Mutating a nanobody against a MerR family transcriptional regulator

The target is a MerR family transcriptional regulator from Lachnospiraceae: MNKKPMTVHEVVNLTGITARTLHYYDEIGLLKPSIVTEARYRLYTEEDLIRLQEILFFREVGFALKEIKKLLDAPHYNRSEALERHLSILEAQKERIDAIIALIKNEINGGKKSCFYCFFAI

Starting nanobody, numbered sequentially along the chain: QVQLVESGGGLVQTGDSLRLSCAASGRLSLIYIMGWFRQAPGKERELVAAINLRGGSTYYADFAKGRFTISRDNAKNMLYLRMSSLKPEDTAVYYCAASQIEDGPSREEYYGYWGQGTQVTVSS

In silico complex, binder last:
């Protein structure tokens, strides 16, 4: 496909990612514009935008940027496997949070002053 | 686009407490960090406090530790700065700011969105 590369301004308008954020992604090697003109304008090809879309998706589901870079740069990258591992971690965290919530609810509603008073009512 | 609107500034006495609020609206899904900056007359703008929206971890400038608390209300998209034991040197314009970058909470240049600022004046 011979789609015209996008400028920084066009990518910002399309995605809502700020120019500062795109510059940061370039600095850390997460997303580099494939074309830099002699005037030093950054241009993003269709392939660059596909990578940006993956970055934004993994951000949305909770990956840290360093994790995303490591994942997308891996020679044996498997998207489904990465997502399944992340889902398992999130499910375990949810179970732990649910257990903590139940513990707090039990402290608030059960075994408090009412049992204490019942103890003395005998 | 993200809009930030500060409120709660004003004139207070040394030793008073004050709570600043920042209402955030627009495309917030891309924001990782929100923070409060301040700028006193003739000085450069400096971080007061920041919060990571993902895990709730907080960062404070040294002058704010023990006196200021940053917090957020997830349901209302509100950011707060509770300031206590206020001093004349805390007199400044306070700005709410938001960043799409999860690192460098004190790096002013990482914040892409800013409110108009609210004046806090602490008299002797």
């Amino acid at each position: 496909m011979n789609k015209k590369p996008m400028t920084v301004h066009e990518v910002v308008n399309l995605t809502g990612i700020t120019a500062r954020t795109l510059h940061y992604y370039d600095e850390i090697g997460l997303l580099k514009p494939s074309i830099v003109t002699e005037a030093r304008y950054r241009l993003y090809t269709e392939e660059d935008l596909i990578r940006l879309q993956e970055i934004l998706f993994f951000r949305e589901v909770g990956f840290a940027l360093k994790e995303i870079k490591k994942l997308l740069d891996a020679p044996h990258y498997n998207r489904s496997e990465a997502l399944e591992r992340h889902l398992s971690i999130l499910e375990a965290q949810k179970e732990r949070i649910d257990a903590i919530i139940a513990l707090i609810k039990n402290e608030i509603n059960g075994g408090k002053k009412s049992c204490f008073y019942c103890f003395f009512a005998i | 686009q993200v809009q930030l609107v500060e409120s709660g500034g004003g004139l207070v006495q040394t030793g008073d407490s004050l709570r600043l609020s920042c209402a955030a609206s627009g495309r917030l899904s891309l924001i990782y960090i929100m923070g409060w900056f301040r700028q006193a007359p003739g000085k450069e703008r400096e971080l007061v406090a920041a919060i990571n929206l993902r895990g709730g971890s907080t960062y404070y400038a040294d002058f704010a530790k023990g006196r200021f608390t940053i917090s957020r209300d997830n349901a209302k998209n509100m950011l707060y700065l509770r300031m206590s034991s206020l001093k004349p040197e805390d007199t400044a314009v306070y700005y709410c700011a938001a960043s799409q970058i999860e690192d460098g909470p004190s790096r002013e240049e990482y914040y892409g969105y800013w409110g108009q600022g609210t004046q806090v004046t602490v008299s002797s």

All structures and binding changes here are computed predictions, and none has been checked by experiment.

1. Glu108Ile with Gly112Asp is predicted to boost binding. In CDR3, Gly112 has no stable target contact, whereas Asp112 hydrogen bonds to the target's Thr18 and forms a salt bridge with its Arg20. Position 108 stays off the target, so the new carboxylate is the likelier cause, though it isn't tested alone. Both mutations enter the parent sequence.

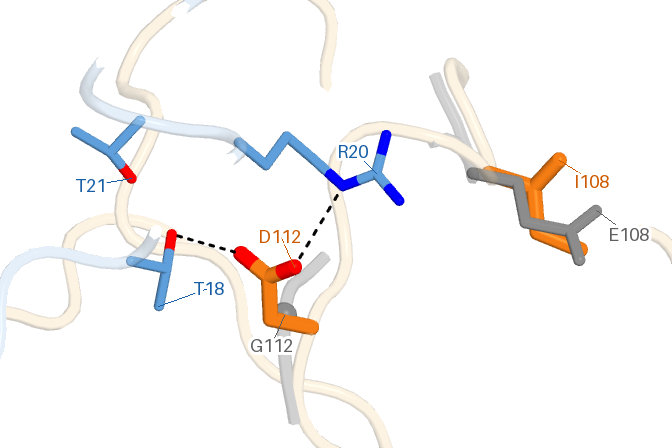
Gly112Asp and Glu108Ile near target Thr18 and Arg20, with old side chains gray, new ones orange and target residues blue. Each close-up shows one of several predicted models, with close polar atoms joined by dashes; the text follows the consensus of the predictions, so the two can differ.

2. With Gln100Arg and Asp112Arg, predicted affinity falls sharply. No reliable pose emerges. In the parent sequence, CDR3's Gln100 hydrogen bonds to target Thr21 and the backbone of Gly16 and Thr18. Arginine may be too long there, and at 112 it would put a positive charge beside target Arg20.

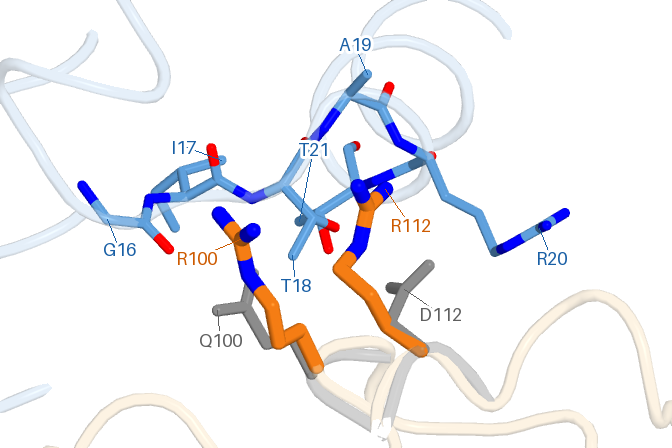
Gln100Arg and Asp112Arg overlaid on the parent's pose, near target Gly16, Thr18, Arg20 and Thr21.

3. Arg27Lys plus Tyr110Asp leaves predicted binding about the same. CDR1 loses the hydrogen bond from Arg27 to the target's Thr15 backbone, while position 110 trades packing on target Tyr24 for a salt bridge with Arg20. Gains and losses may cancel, and the parent sequence stays.

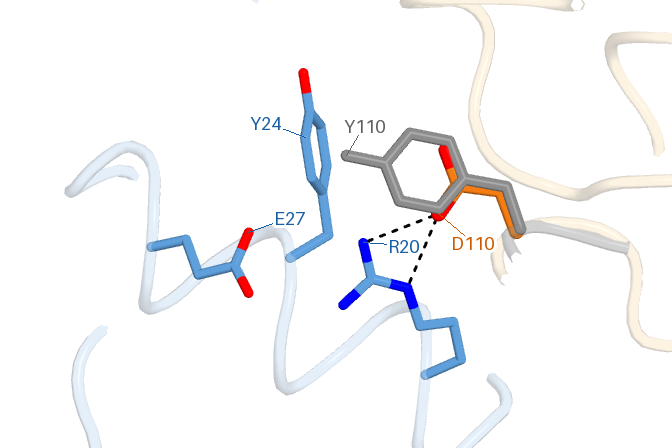
Tyr110Asp with target Arg20, Tyr24 and Glu27.

4. The Asp103Lys, Asp112Gln variant is a much poorer predicted binder. It has no trustworthy pose. The mutations remove two CDR3 carboxylates, one hydrogen bonded to target Tyr24 and one paired with target Arg20. The more positive loop plausibly suits this arginine-bearing surface less well.

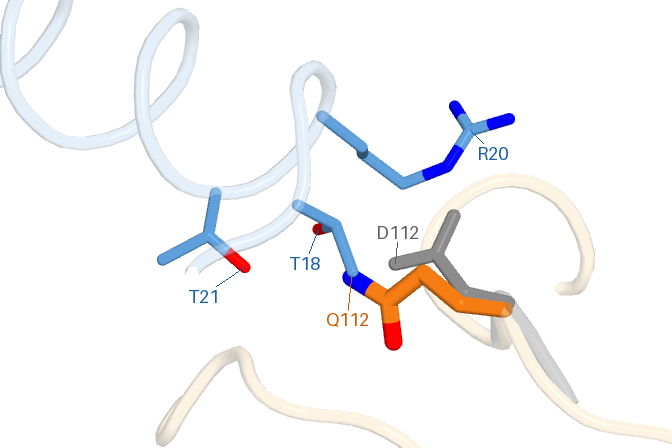
Asp112Gln overlaid on the parent's pose, near target Thr18, Arg20 and Thr21.

5. Leu30Trp and Ile101Phe together are predicted to diminish binding. In CDR1, Trp30 keeps leucine's packing on target Gly16 and Ile17 and reaches Thr15 and Leu56, but loses the backbone hydrogen bond to Arg59. Phe101 gives up target Thr21, and the binder's Asp103 leaves Tyr24. The larger rings may push CDR3 out of place.

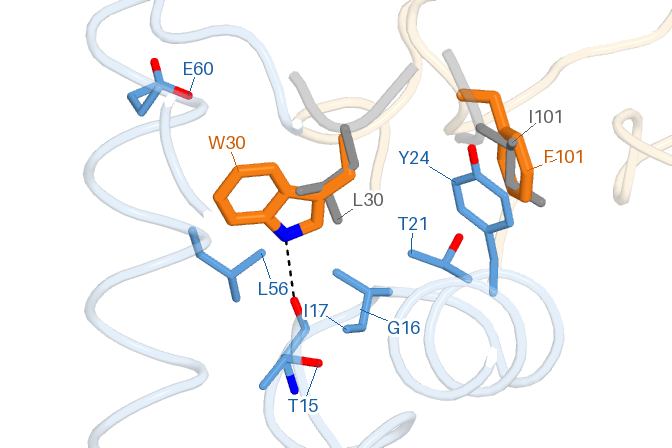
Leu30Trp and Ile101Phe among target Gly16, Ile17, Thr21, Tyr24 and Leu56.

6. For Leu30Pro with Tyr111Asn, predicted binding is far weaker. Pro30 still touches target Gly16 but loses Ile17 and the backbone bond to Arg59, perhaps because proline constrains the loop. Asn111 only grazes target Arg20. Tyr111 has no lasting target contact, but it might support the shape of CDR3.

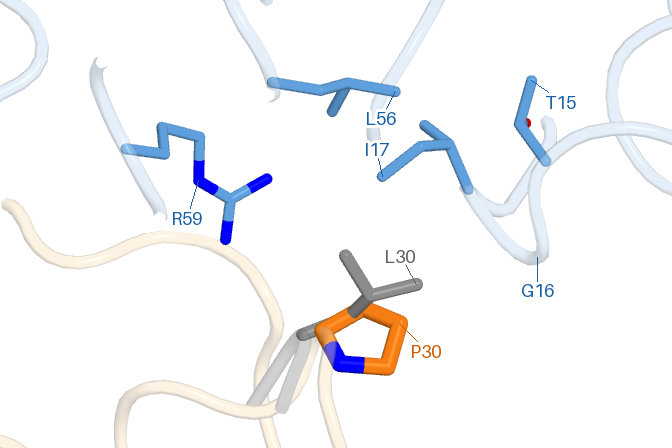
Leu30Pro beside target Gly16, Ile17 and Arg59.

7. Tyr111Ser and Asp112Ser make a much poorer predicted binder. Ser112 preserves the hydrogen bond to target Thr18 but cannot form the salt bridge with Arg20, which Ser111 merely brushes. Either the missing charge or the missing aromatic ring could be responsible.

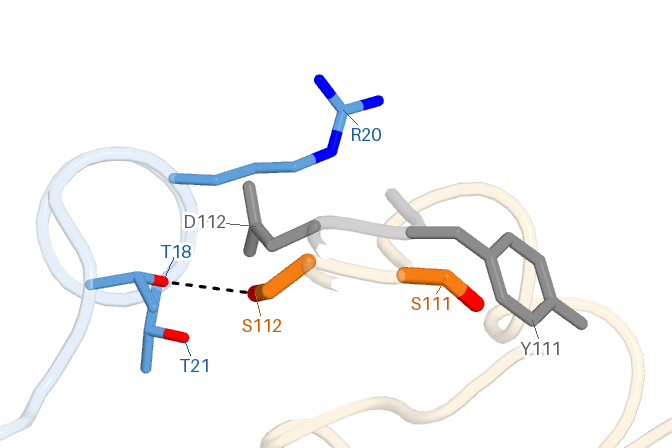
Tyr111Ser and Asp112Ser near target Thr18 and Arg20.

8. Predicted affinity falls steeply with Leu28Ile and Gln100Glu. Position 28 stays clear of the target. Glu100 keeps the hydrogen bond to target Thr21 but loses those to the Gly16 and Thr18 backbone. Glutamate has glutamine's shape without its amide NH2, which suggests that this site needs a hydrogen bond donor.

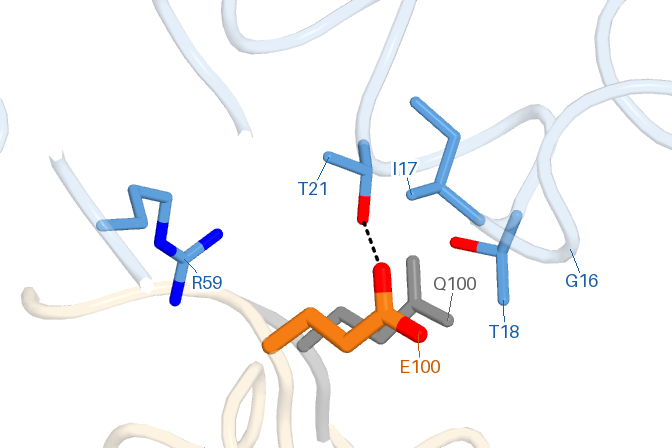
Gln100Glu with target Gly16, Thr18 and Thr21.

9. Tyr32Trp with Tyr110His gives stronger predicted binding. In CDR1, Tyr32 hydrogen bonds to target Arg59 and packs on it and Leu65. Trp32 gives up that bond and Leu65 but spreads across Arg59, Gly62, Phe63 and Ala64, a loop surface that seems to suit a broad ring. The binder's Glu102 gains a salt bridge with Arg59 and packing on Ala64 and Leu65, while His110 rests on target Tyr24 as tyrosine did. Both mutations join the parent sequence.

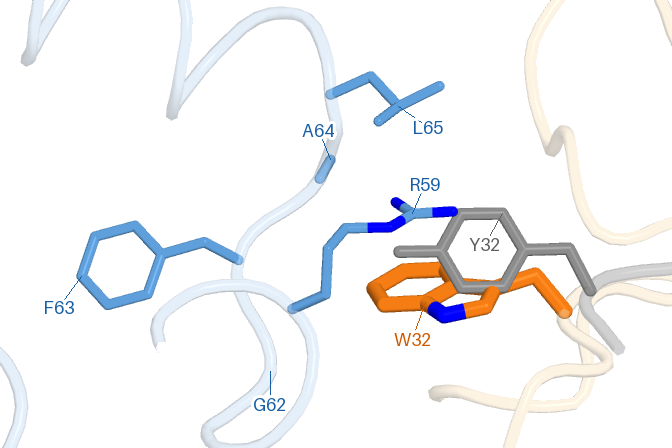
Tyr32Trp against target Arg59, Gly62, Phe63 and Ala64.

10. The Asp112Thr, Tyr113Phe variant is a poorer predicted binder. In the current parent sequence, Asp112 no longer bridges to target Arg20 but still hydrogen bonds to Thr18. Thr112 only packs on the two, and Phe113 keeps tyrosine's contact with Thr18. Farther away, the binder's Trp32 loses Phe63 and Ala64 and its Glu102 loses the salt bridge, hinting at a shifted pose.

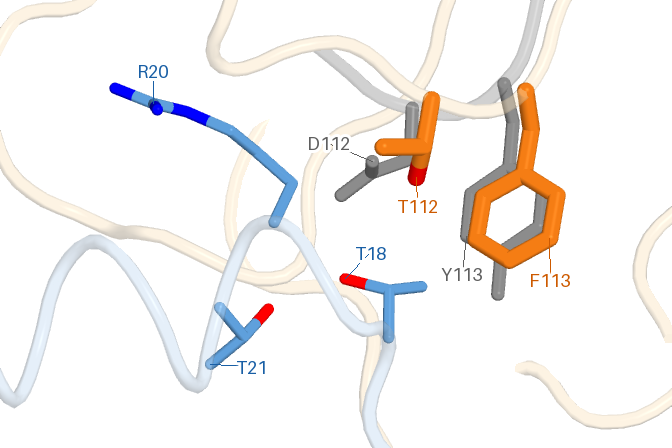
Asp112Thr and Tyr113Phe near target Thr18 and Arg20.

11. Trp32Asp plus Asp103Gln is predicted to diminish binding greatly. Asp32 forms a salt bridge with target Arg59, but the broad tryptophan packing disappears, as does the bridge from the binder's Glu102. Gln103 keeps the hydrogen bond to target Tyr24 without the packing. A new charge pair apparently cannot cover these losses.

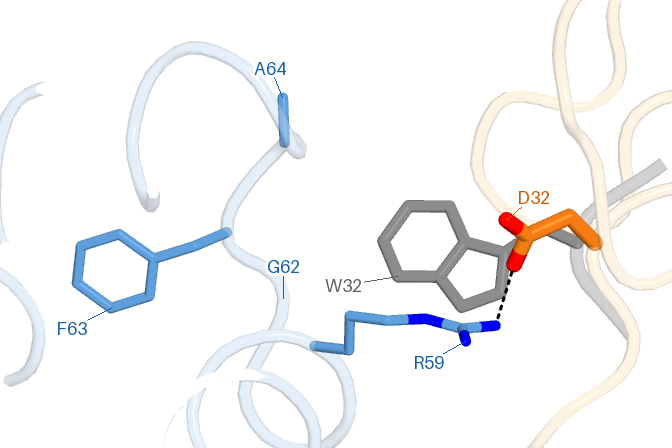
Trp32Asp with target Arg59, Gly62, Phe63 and Ala64.

12. With Trp32Tyr and Gly55Ser, predicted binding is weaker. Tyr32 packs only on target Arg59, leaving Gly62 through Ala64, and the binder's Glu102 also loses Ala64. Position 55 in CDR2 stays off the target, so this supports tryptophan as the useful change in variant 9, although serine could have an indirect effect.

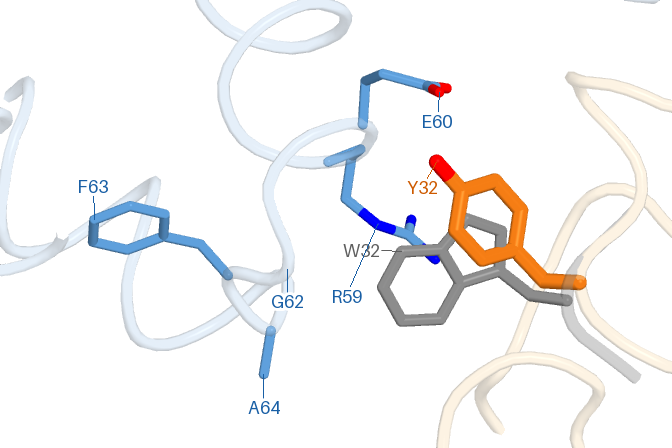
Trp32Tyr beside target Arg59, Gly62, Phe63 and Ala64.

13. Gln100Tyr and Glu102Ile make predicted affinity fall a long way. The complex cannot be modelled with confidence. Tyrosine probably cannot reproduce Gln100's hydrogen bond network, and isoleucine lacks the carboxylate with which Glu102 pairs with target Arg59.

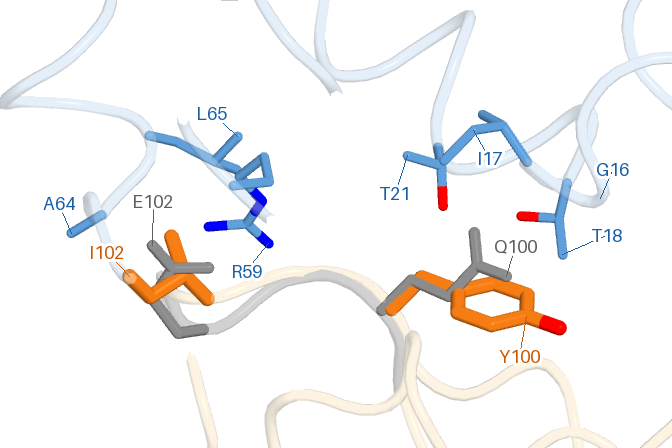
Gln100Tyr and Glu102Ile overlaid on the parent's pose, near target Thr18, Thr21, Arg59 and Leu65.

14. Gln100Ser with Ile101Met is a far poorer predicted binder. Its placement is uncertain. Serine is probably too short to span glutamine's partners, and flexible methionine may fit target Thr21 and Tyr24 less snugly than branched isoleucine.

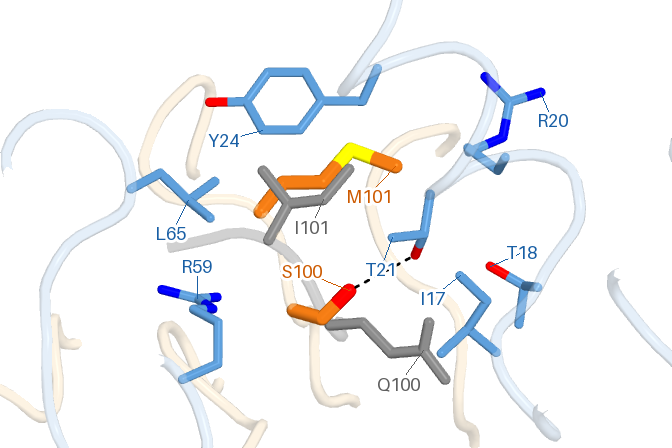
Gln100Ser and Ile101Met near target Thr18, Thr21 and Tyr24.

15. Predicted binding is much weaker for Trp32Leu and Gln100Asn. No dependable pose is found. Leucine offers less surface to the target's Arg59 to Ala64 stretch, and asparagine keeps the amide but is one carbon shorter, which may leave it out of hydrogen bonding range.

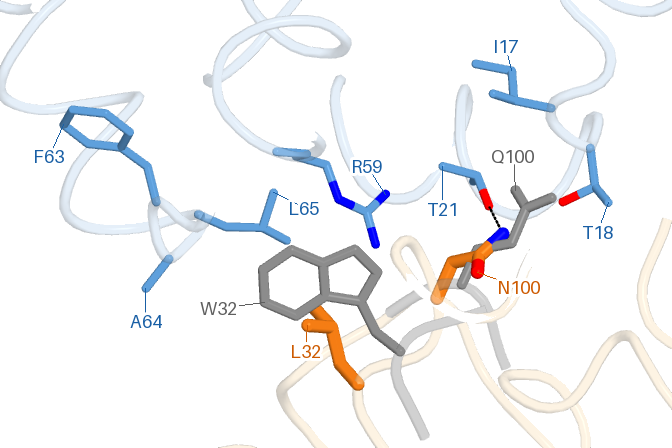
Trp32Leu and Gln100Asn near target Thr18, Thr21, Arg59 and Phe63.

16. Leu30Val and Ile101His are predicted to diminish binding severely. This variant also lacks a credible pose. Shorter valine may miss target Gly16, and histidine puts a polar ring where isoleucine packs on target Thr21 and Tyr24.

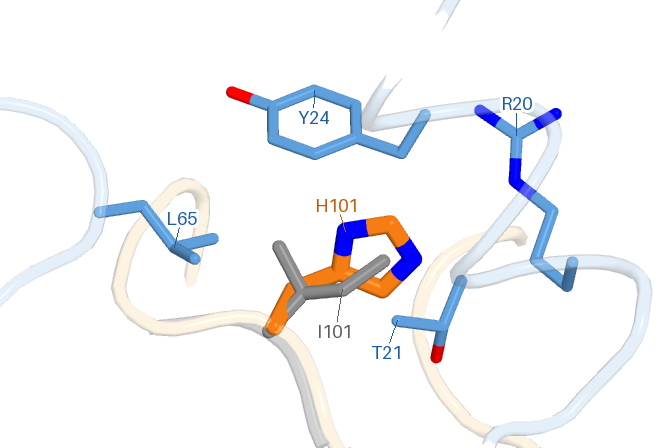
Ile101His overlaid on the parent's pose, near target Thr21 and Tyr24.

The best design is variant 9, carrying Tyr32Trp, Glu108Ile, Tyr110His and Gly112Asp. It is a far better predicted binder than the start, with moderate confidence in the modelled interface.

Final sequence: QVQLVESGGGLVQTGDSLRLSCAASGRLSLIWIMGWFRQAPGKERELVAAINLRGGSTYYADFAKGRFTISRDNAKNMLYLRMSSLKPEDTAVYYCAASQIEDGPSRIEHYDYWGQGTQVTVSS

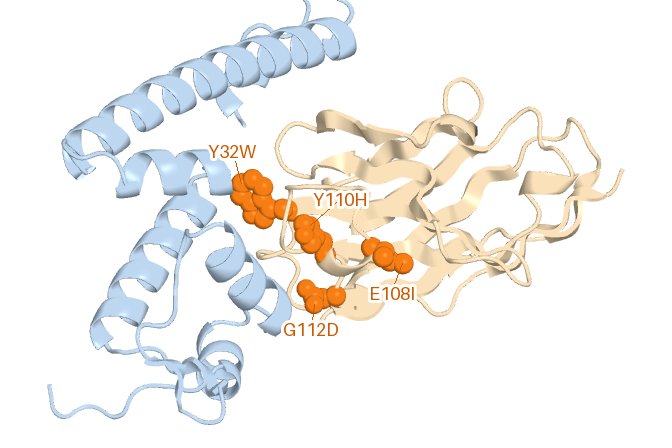
The final complex, with the target pale blue, the binder pale orange and the side chains that differ from the start as orange spheres.

The predictions favor a binder anchored through CDR3 and CDR1, though paired mutations make each preference an inference. Gln100 looks central, with an amide of suitable reach for target Gly16, Thr18 and Thr21. Position 32 favors a broad aromatic, tryptophan, over target Arg59 to Ala64. Carboxylates are favored at 102 for target Arg59, at 103 for Tyr24, and at 112 for Thr18, near Arg20. Medium aliphatic side chains suit 30 (leucine, on target Gly16) and 101 (isoleucine, on Thr21 and Tyr24).

The predictions argue against replacing Gln100, shrinking Trp32, putting rings at 30 or 101, and swapping the CDR3 acids for neutral or positive residues. They also suggest keeping Tyr111, even though it makes no stable contact with the target.